Client: Which surface of the target does this minibinder cover? The target is an autotransporter-associated beta strand repeat-containing protein from Enterobacterales, possibly a single domain of it.

Target: QALGTSTLVTTGSVVDYAAGVDIANTIVIQSNTTQFQVLSGTATQTGQVQESGGARPLEKIGDGTLIVHQLSNSGTTTVSAGTLQ

Starting binder, 94 residues: DDDEEEPPSNRPVSVSVELLDKNGKLLGKFVARFPKNKPKNPPRIFMLPGRTIEIEVERKNNKITIKVWEDGEKTPRVFTLPDKDTTVTIKLKN

Modelled complex:
Amino acid sequence: QALGTSTLVTTGSVVDYAAGVDIANTIVIQSNTTQFQVLSGTATQTGQVQESGGARPLEKIGDGTLIVHQLSNSGTTTVSAGTLQ
Amino acid sequence: DDDEEEPPSNRPVSVSVELLDKNGKLLGKFVARFPKNKPKNPPRIFMLPGRTIEIEVERKNNKITIKVWEDGEKTPRVFTLPDKDTTVTIKLKN
């Protein structure tokens, strides 16, 4: 419960999800190089993925599956490996 | 002058970062690479069960600085290392 409803702001980070996590944090994308990685298994991003400073692309990498509830970036979302659901 | 051994921006450096929980269990790892004229890597954010760990690695002034934020803390722990290839093991406080 450490971060609960905290907002995470990324400036080009690799956001690495452990298998089986359920993340309620809101994520705000502030760069054009953000990657969401799930190396194996399935992770869930329940918190909304937002953007700021313009239309932000997002890249899904890693062979695992990321389930997103609300993906609200308006840039291109690219699935380079695995599944984005 | 351009002695390729002296200026940090001319010599590539790799910093291997291993993240352990407080009990020594490996939570994640990555390599921060500084090929040249690159002072900072993008932050790496680990989304773990009940945890969010942000790590930032910077190469500046002939030193490697690593900042670690545990679970949204405002003030990071700061580690300073020599400007050369190294492996750093970071053990979480909590």

Consultant: It covers an exposed strand edge, around target V14 to A18, and nearby hydrophobic residues, including L8, I23 and I27. The binder's third strand pairs with that edge through backbone hydrogen bonds. All structures and shifts in binding discussed here are computed, with no measurement to confirm them.

Client: What does L48V do to the binder?

Consultant: It makes it much less likely to bind, by the model. Binder L48, on the third strand, only grazes target A18, V21 and I23, yet with valine no reliable complex emerges. Such light contacts do not explain so large a loss.

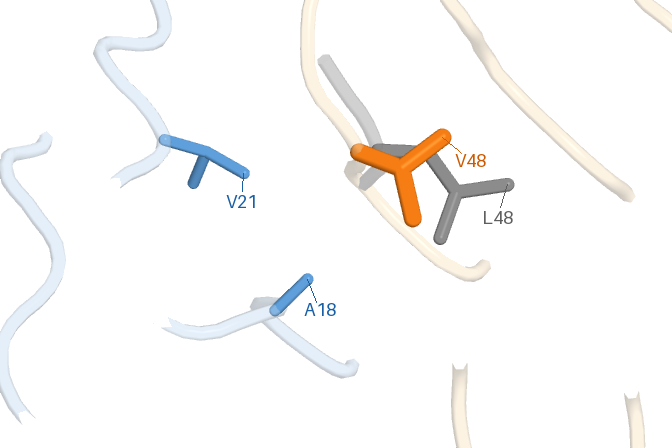
L48V near target A18 and V21, with the old side chain gray, the new one orange and target residues blue. Only one of the repeated predictions is pictured each time, with dashes for its possible hydrogen bonds; the text follows the consensus of the predictions, so the two can differ.

Client: What about D71L?

Consultant: This candidate is expected to be a stronger binder and becomes the parent sequence. The loop aspartate rests against target A2, whereas leucine meets S6 and L8. Binder I45 also gains contact with target L8, and binder M47 with target D16. A nonpolar side chain probably suits the surface around L8 better than a charge.

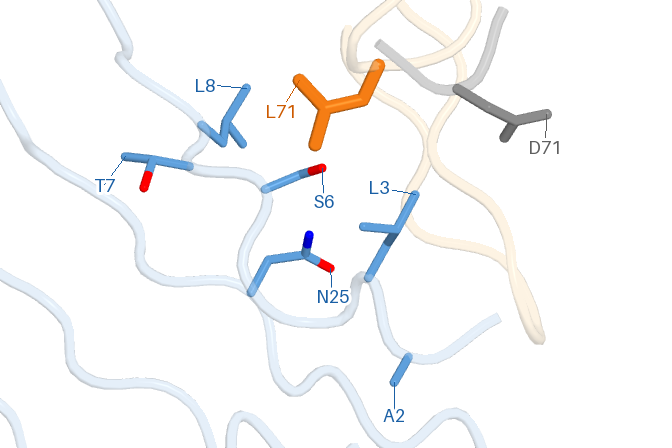
D71L with target A2, S6, T7 and L8.

Client: How does M47W fare?

Consultant: A much weaker binder is expected. In the parent sequence, M47 reaches from the third strand to target L8, V15, D16, Y17 and I23. Tryptophan keeps the backbone hydrogen bonds to target D16 and A18, and trades packing against D16 for N25. Since most contacts survive, the trouble may be how its rigid ring fits.

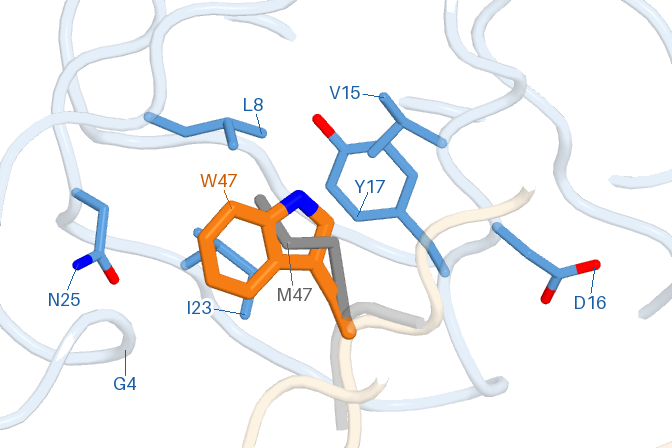
M47W among target L8, V15, D16, Y17, I23 and N25.

Client: And R44I, on the same strand?

Consultant: By the model, it is less likely to bind. Both arginine and isoleucine lie against target V14, so the contacts offer no clear reason.

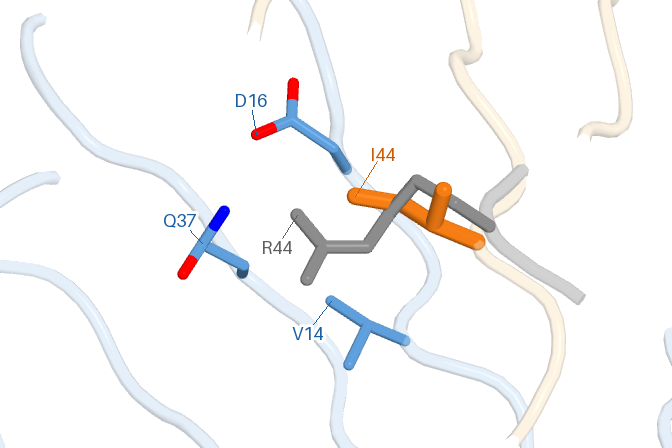
R44I beside target V14, D16 and Q37.

Client: What happens with R44V?

Consultant: The expectation is a weaker binder. Valine only brushes target V14, where arginine sits firmly, which suggests it is too short to cover that residue.

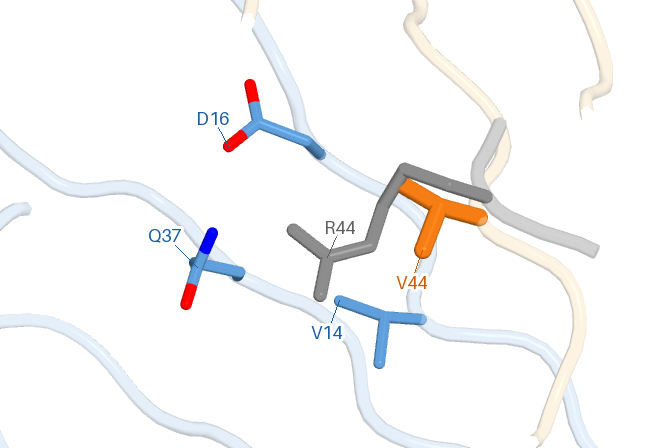
R44V beside target V14, D16 and Q37.

Client: How does M47Y compare with the parent sequence?

Consultant: It is far less likely to bind, by the model. Methionine's contacts around target V15, Y17 and I23 give way to an uncertain placement of the binder. A stiff ring with a polar tip may fit poorly where a flexible chain can settle.

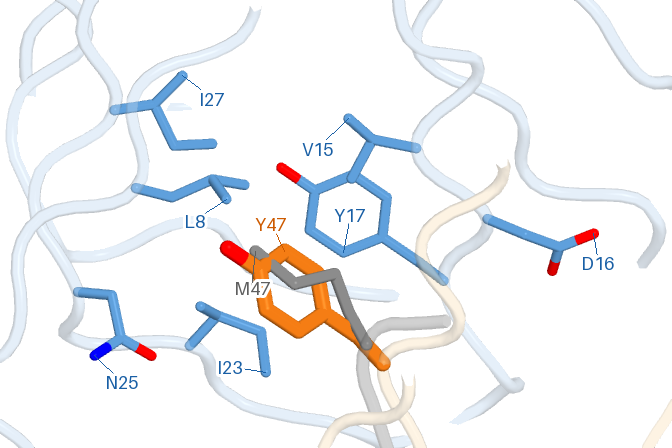
M47Y among target L8, V15, Y17 and I23.

Client: What is the prediction for L71S?

Consultant: It is expected to be a weaker binder, so leucine stays. The loop's contacts with target S6 and L8 disappear, and serine finds no lasting replacement. This supports the idea that leucine contributes through its own packing, beyond simply removing a charge.

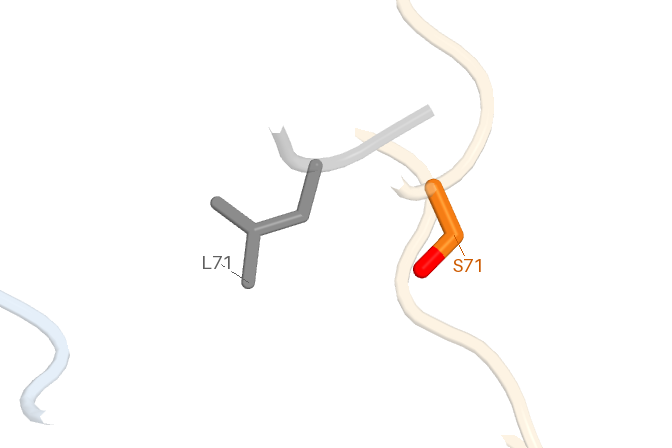
L71S, with the old binder laid onto the new pose and no target residue close enough to draw.

Client: And M47E?

Consultant: Binding becomes much less likely, by the model, and no dependable arrangement is found. Glutamate would bring a charge to methionine's largely hydrophobic site, probably at a high cost in lost hydration, and close to the acidic target D16.

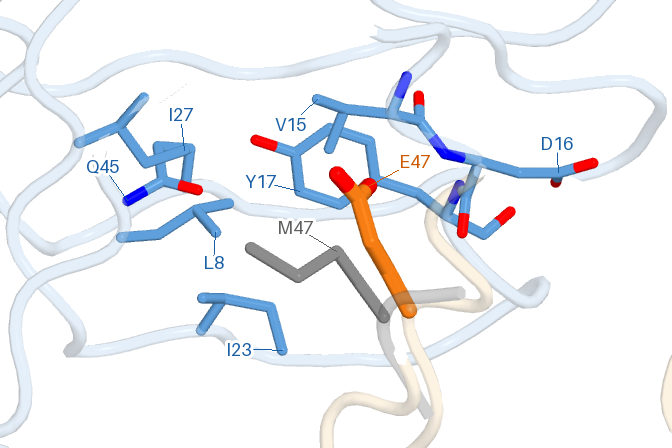
M47E laid onto the earlier design's pose, with target L8, V15, D16, Y17 and I23.

Client: What does P42Q do?

Consultant: This candidate is expected to be a far weaker binder. Binder P42, in the loop before the third strand, lightly touches target G12 and S13. Glutamine holds no steady contact, and binder M47 stops packing against target D16. Proline may matter more for shaping the loop than for touching the target.

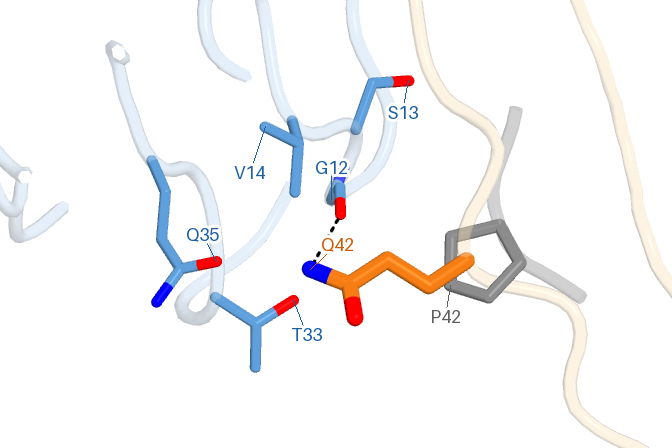
P42Q near target G12, S13 and V14.

Client: And next door, P43G?

Consultant: By the model, it is more likely to bind, and it joins D71L in the parent sequence. The proline skims target S13 and V14, and glycine skims only V14. However, binder N41 now settles against target G12 and S13 and hydrogen-bonds to the G12 backbone. Glycine's flexibility plausibly lets the loop move closer.

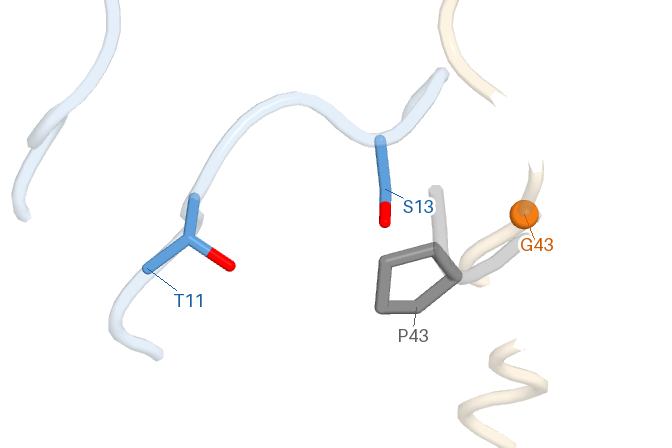
P43G near target T11 and S13.

Client: How does F46I turn out?

Consultant: It is expected to be a much weaker binder. Binder F46, in the pairing strand, lies against target D16, while the isoleucine candidate cannot be placed with confidence. The flat ring may supply packing that a branched side chain cannot, though one contact hardly explains the size of the drop.

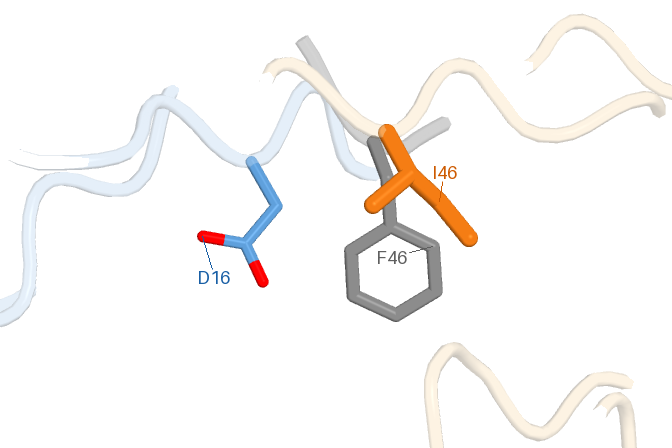
F46I beside target D16.

Client: What about P42M?

Consultant: The model rates it less likely to bind. Neither proline in the current parent sequence nor methionine holds a steady target contact, but binder N41 loses its hydrogen bond and its packing at target G12 and S13. That again points to proline positioning the loop.

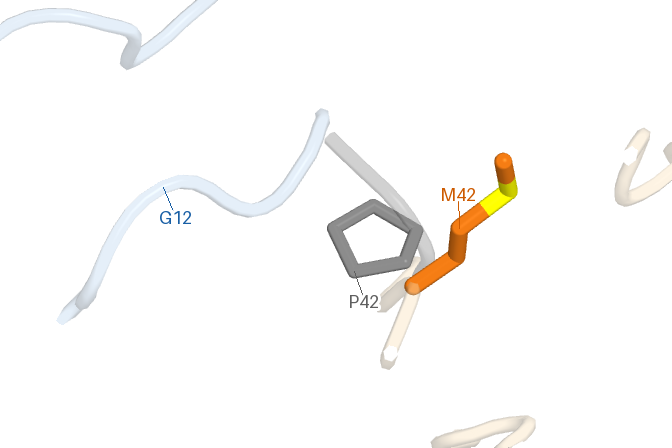
P42M near target G12.

Client: What comes of R44E?

Consultant: A far weaker binder is expected. Arginine leans on target V14, whereas glutamate yields no convincing complex. Reversing the charge near target D16 could cause repulsion, which would fit the milder losses with neutral isoleucine and valine.

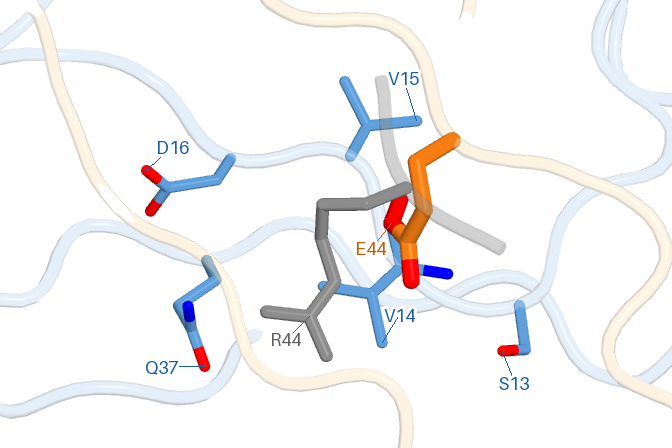
R44E with target V14, D16 and Q37.

Client: And L48K?

Consultant: That candidate is much less likely to bind, by the model. Leucine makes only glancing contact with target A18 and V21, yet lysine leaves the binder without a reliable position. As valine does the same, leucine may support the binder's own structure.

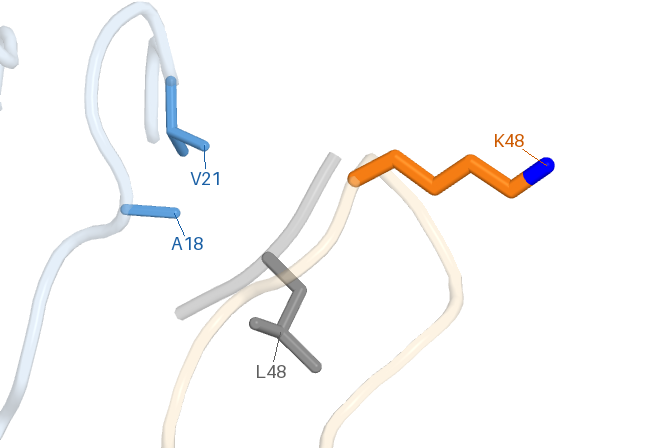
L48K near target A18 and V21.

Client: Where does M47K land?

Consultant: It is expected to be a much weaker binder. Methionine nestles among target L8, V15, D16, Y17, I23 and I27, while lysine gives no trustworthy arrangement. Lysine is also long and flexible, so its charge is the likely problem. This site appears to tolerate neither charges nor large rings.

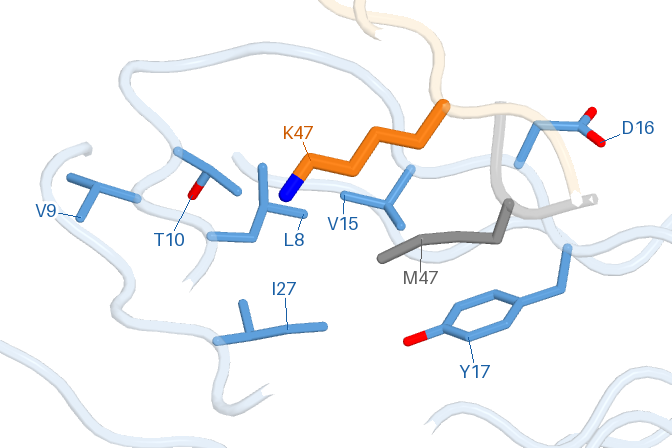
M47K laid onto the earlier design's pose, with target L8, V15, D16, Y17 and I27.

Client: What does I45V change?

Consultant: It makes binding more likely, by the model, and the substitution enters the parent sequence. Valine keeps this strand position's backbone hydrogen bonds to target V14 and D16 and its packing against L8 and V15, but drops S13. Binder E54 gains contact with target L8 as binder M47 loses it, and binder N41 loses its hydrogen bond to target G12. The smaller side chain may let the strands seat better, though these mixed changes leave the cause open.

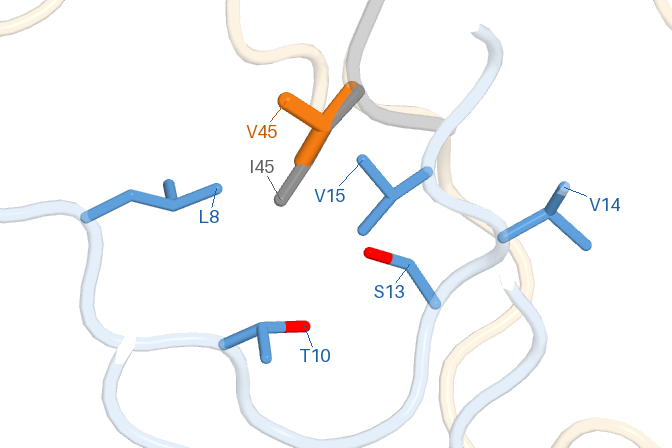
I45V with target L8, S13, V14 and V15.

Client: And F46L?

Consultant: A weaker binder is expected. Leucine scarcely reaches target D16, against which phenylalanine rests. Together with F46I, this suggests that hydrophobicity alone cannot replace the ring's shape.

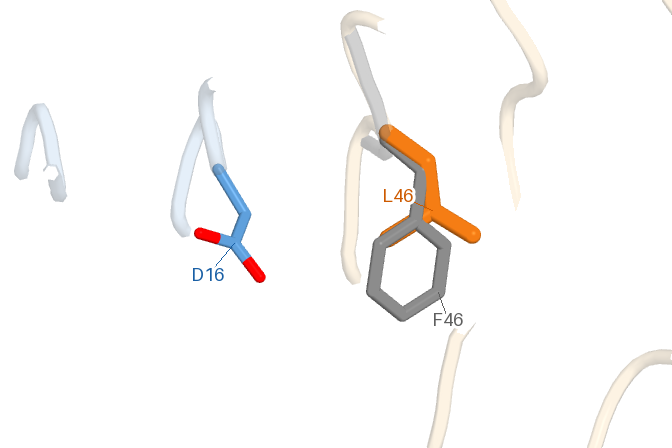
F46L beside target D16.

Client: Which design comes out best overall?

Consultant: P43G/I45V/D71L, which is expected to be a much stronger binder than the start and has a confidently predicted interface.

Its sequence: DDDEEEPPSNRPVSVSVELLDKNGKLLGKFVARFPKNKPKNPGRVFMLPGRTIEIEVERKNNKITIKVWELGEKTPRVFTLPDKDTTVTIKLKN

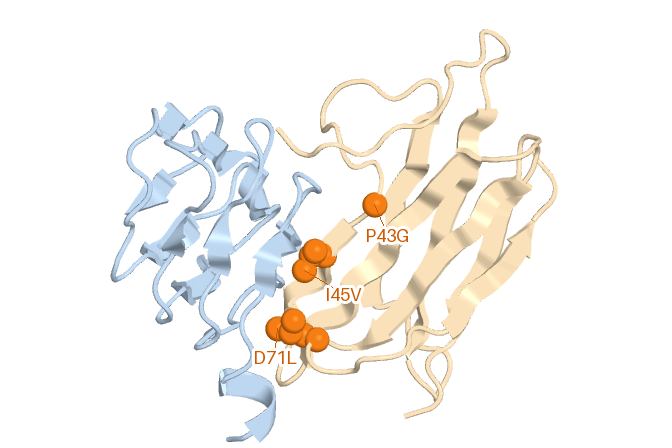
The final complex, with the target pale blue, the binder pale orange and the P43G/I45V/D71L substitutions as orange spheres.

Client: So what does this target want from a binder?

Consultant: The predictions favor a strand paired along the target's edge, with binder V45 hydrogen-bonded to the backbone of target V14 and D16, and binder M47 to that of D16 and A18. Along this binder strand, they prefer long, positive arginine at 44, small hydrophobic valine at 45, an aromatic ring at 46, flexible nonpolar methionine at 47 and leucine at 48.

Around the strand, they favor a hydrophobic binder residue at 71, against target S6, T7 and L8, and proline followed by glycine at 42 and 43. In the best design, the loop holding that pair also brings binder P39 onto target V14, with hydrogen bonds from binder K40 and N41 to target T33 and T11, respectively.

The predictions argue against charges or large rings at binder position 47, an acid or a beta-branched residue at 44, aliphatic replacements at 46 and small polar residues at 71. They also advise caution in replacing binder P42 or L48, however little those residues touch the target.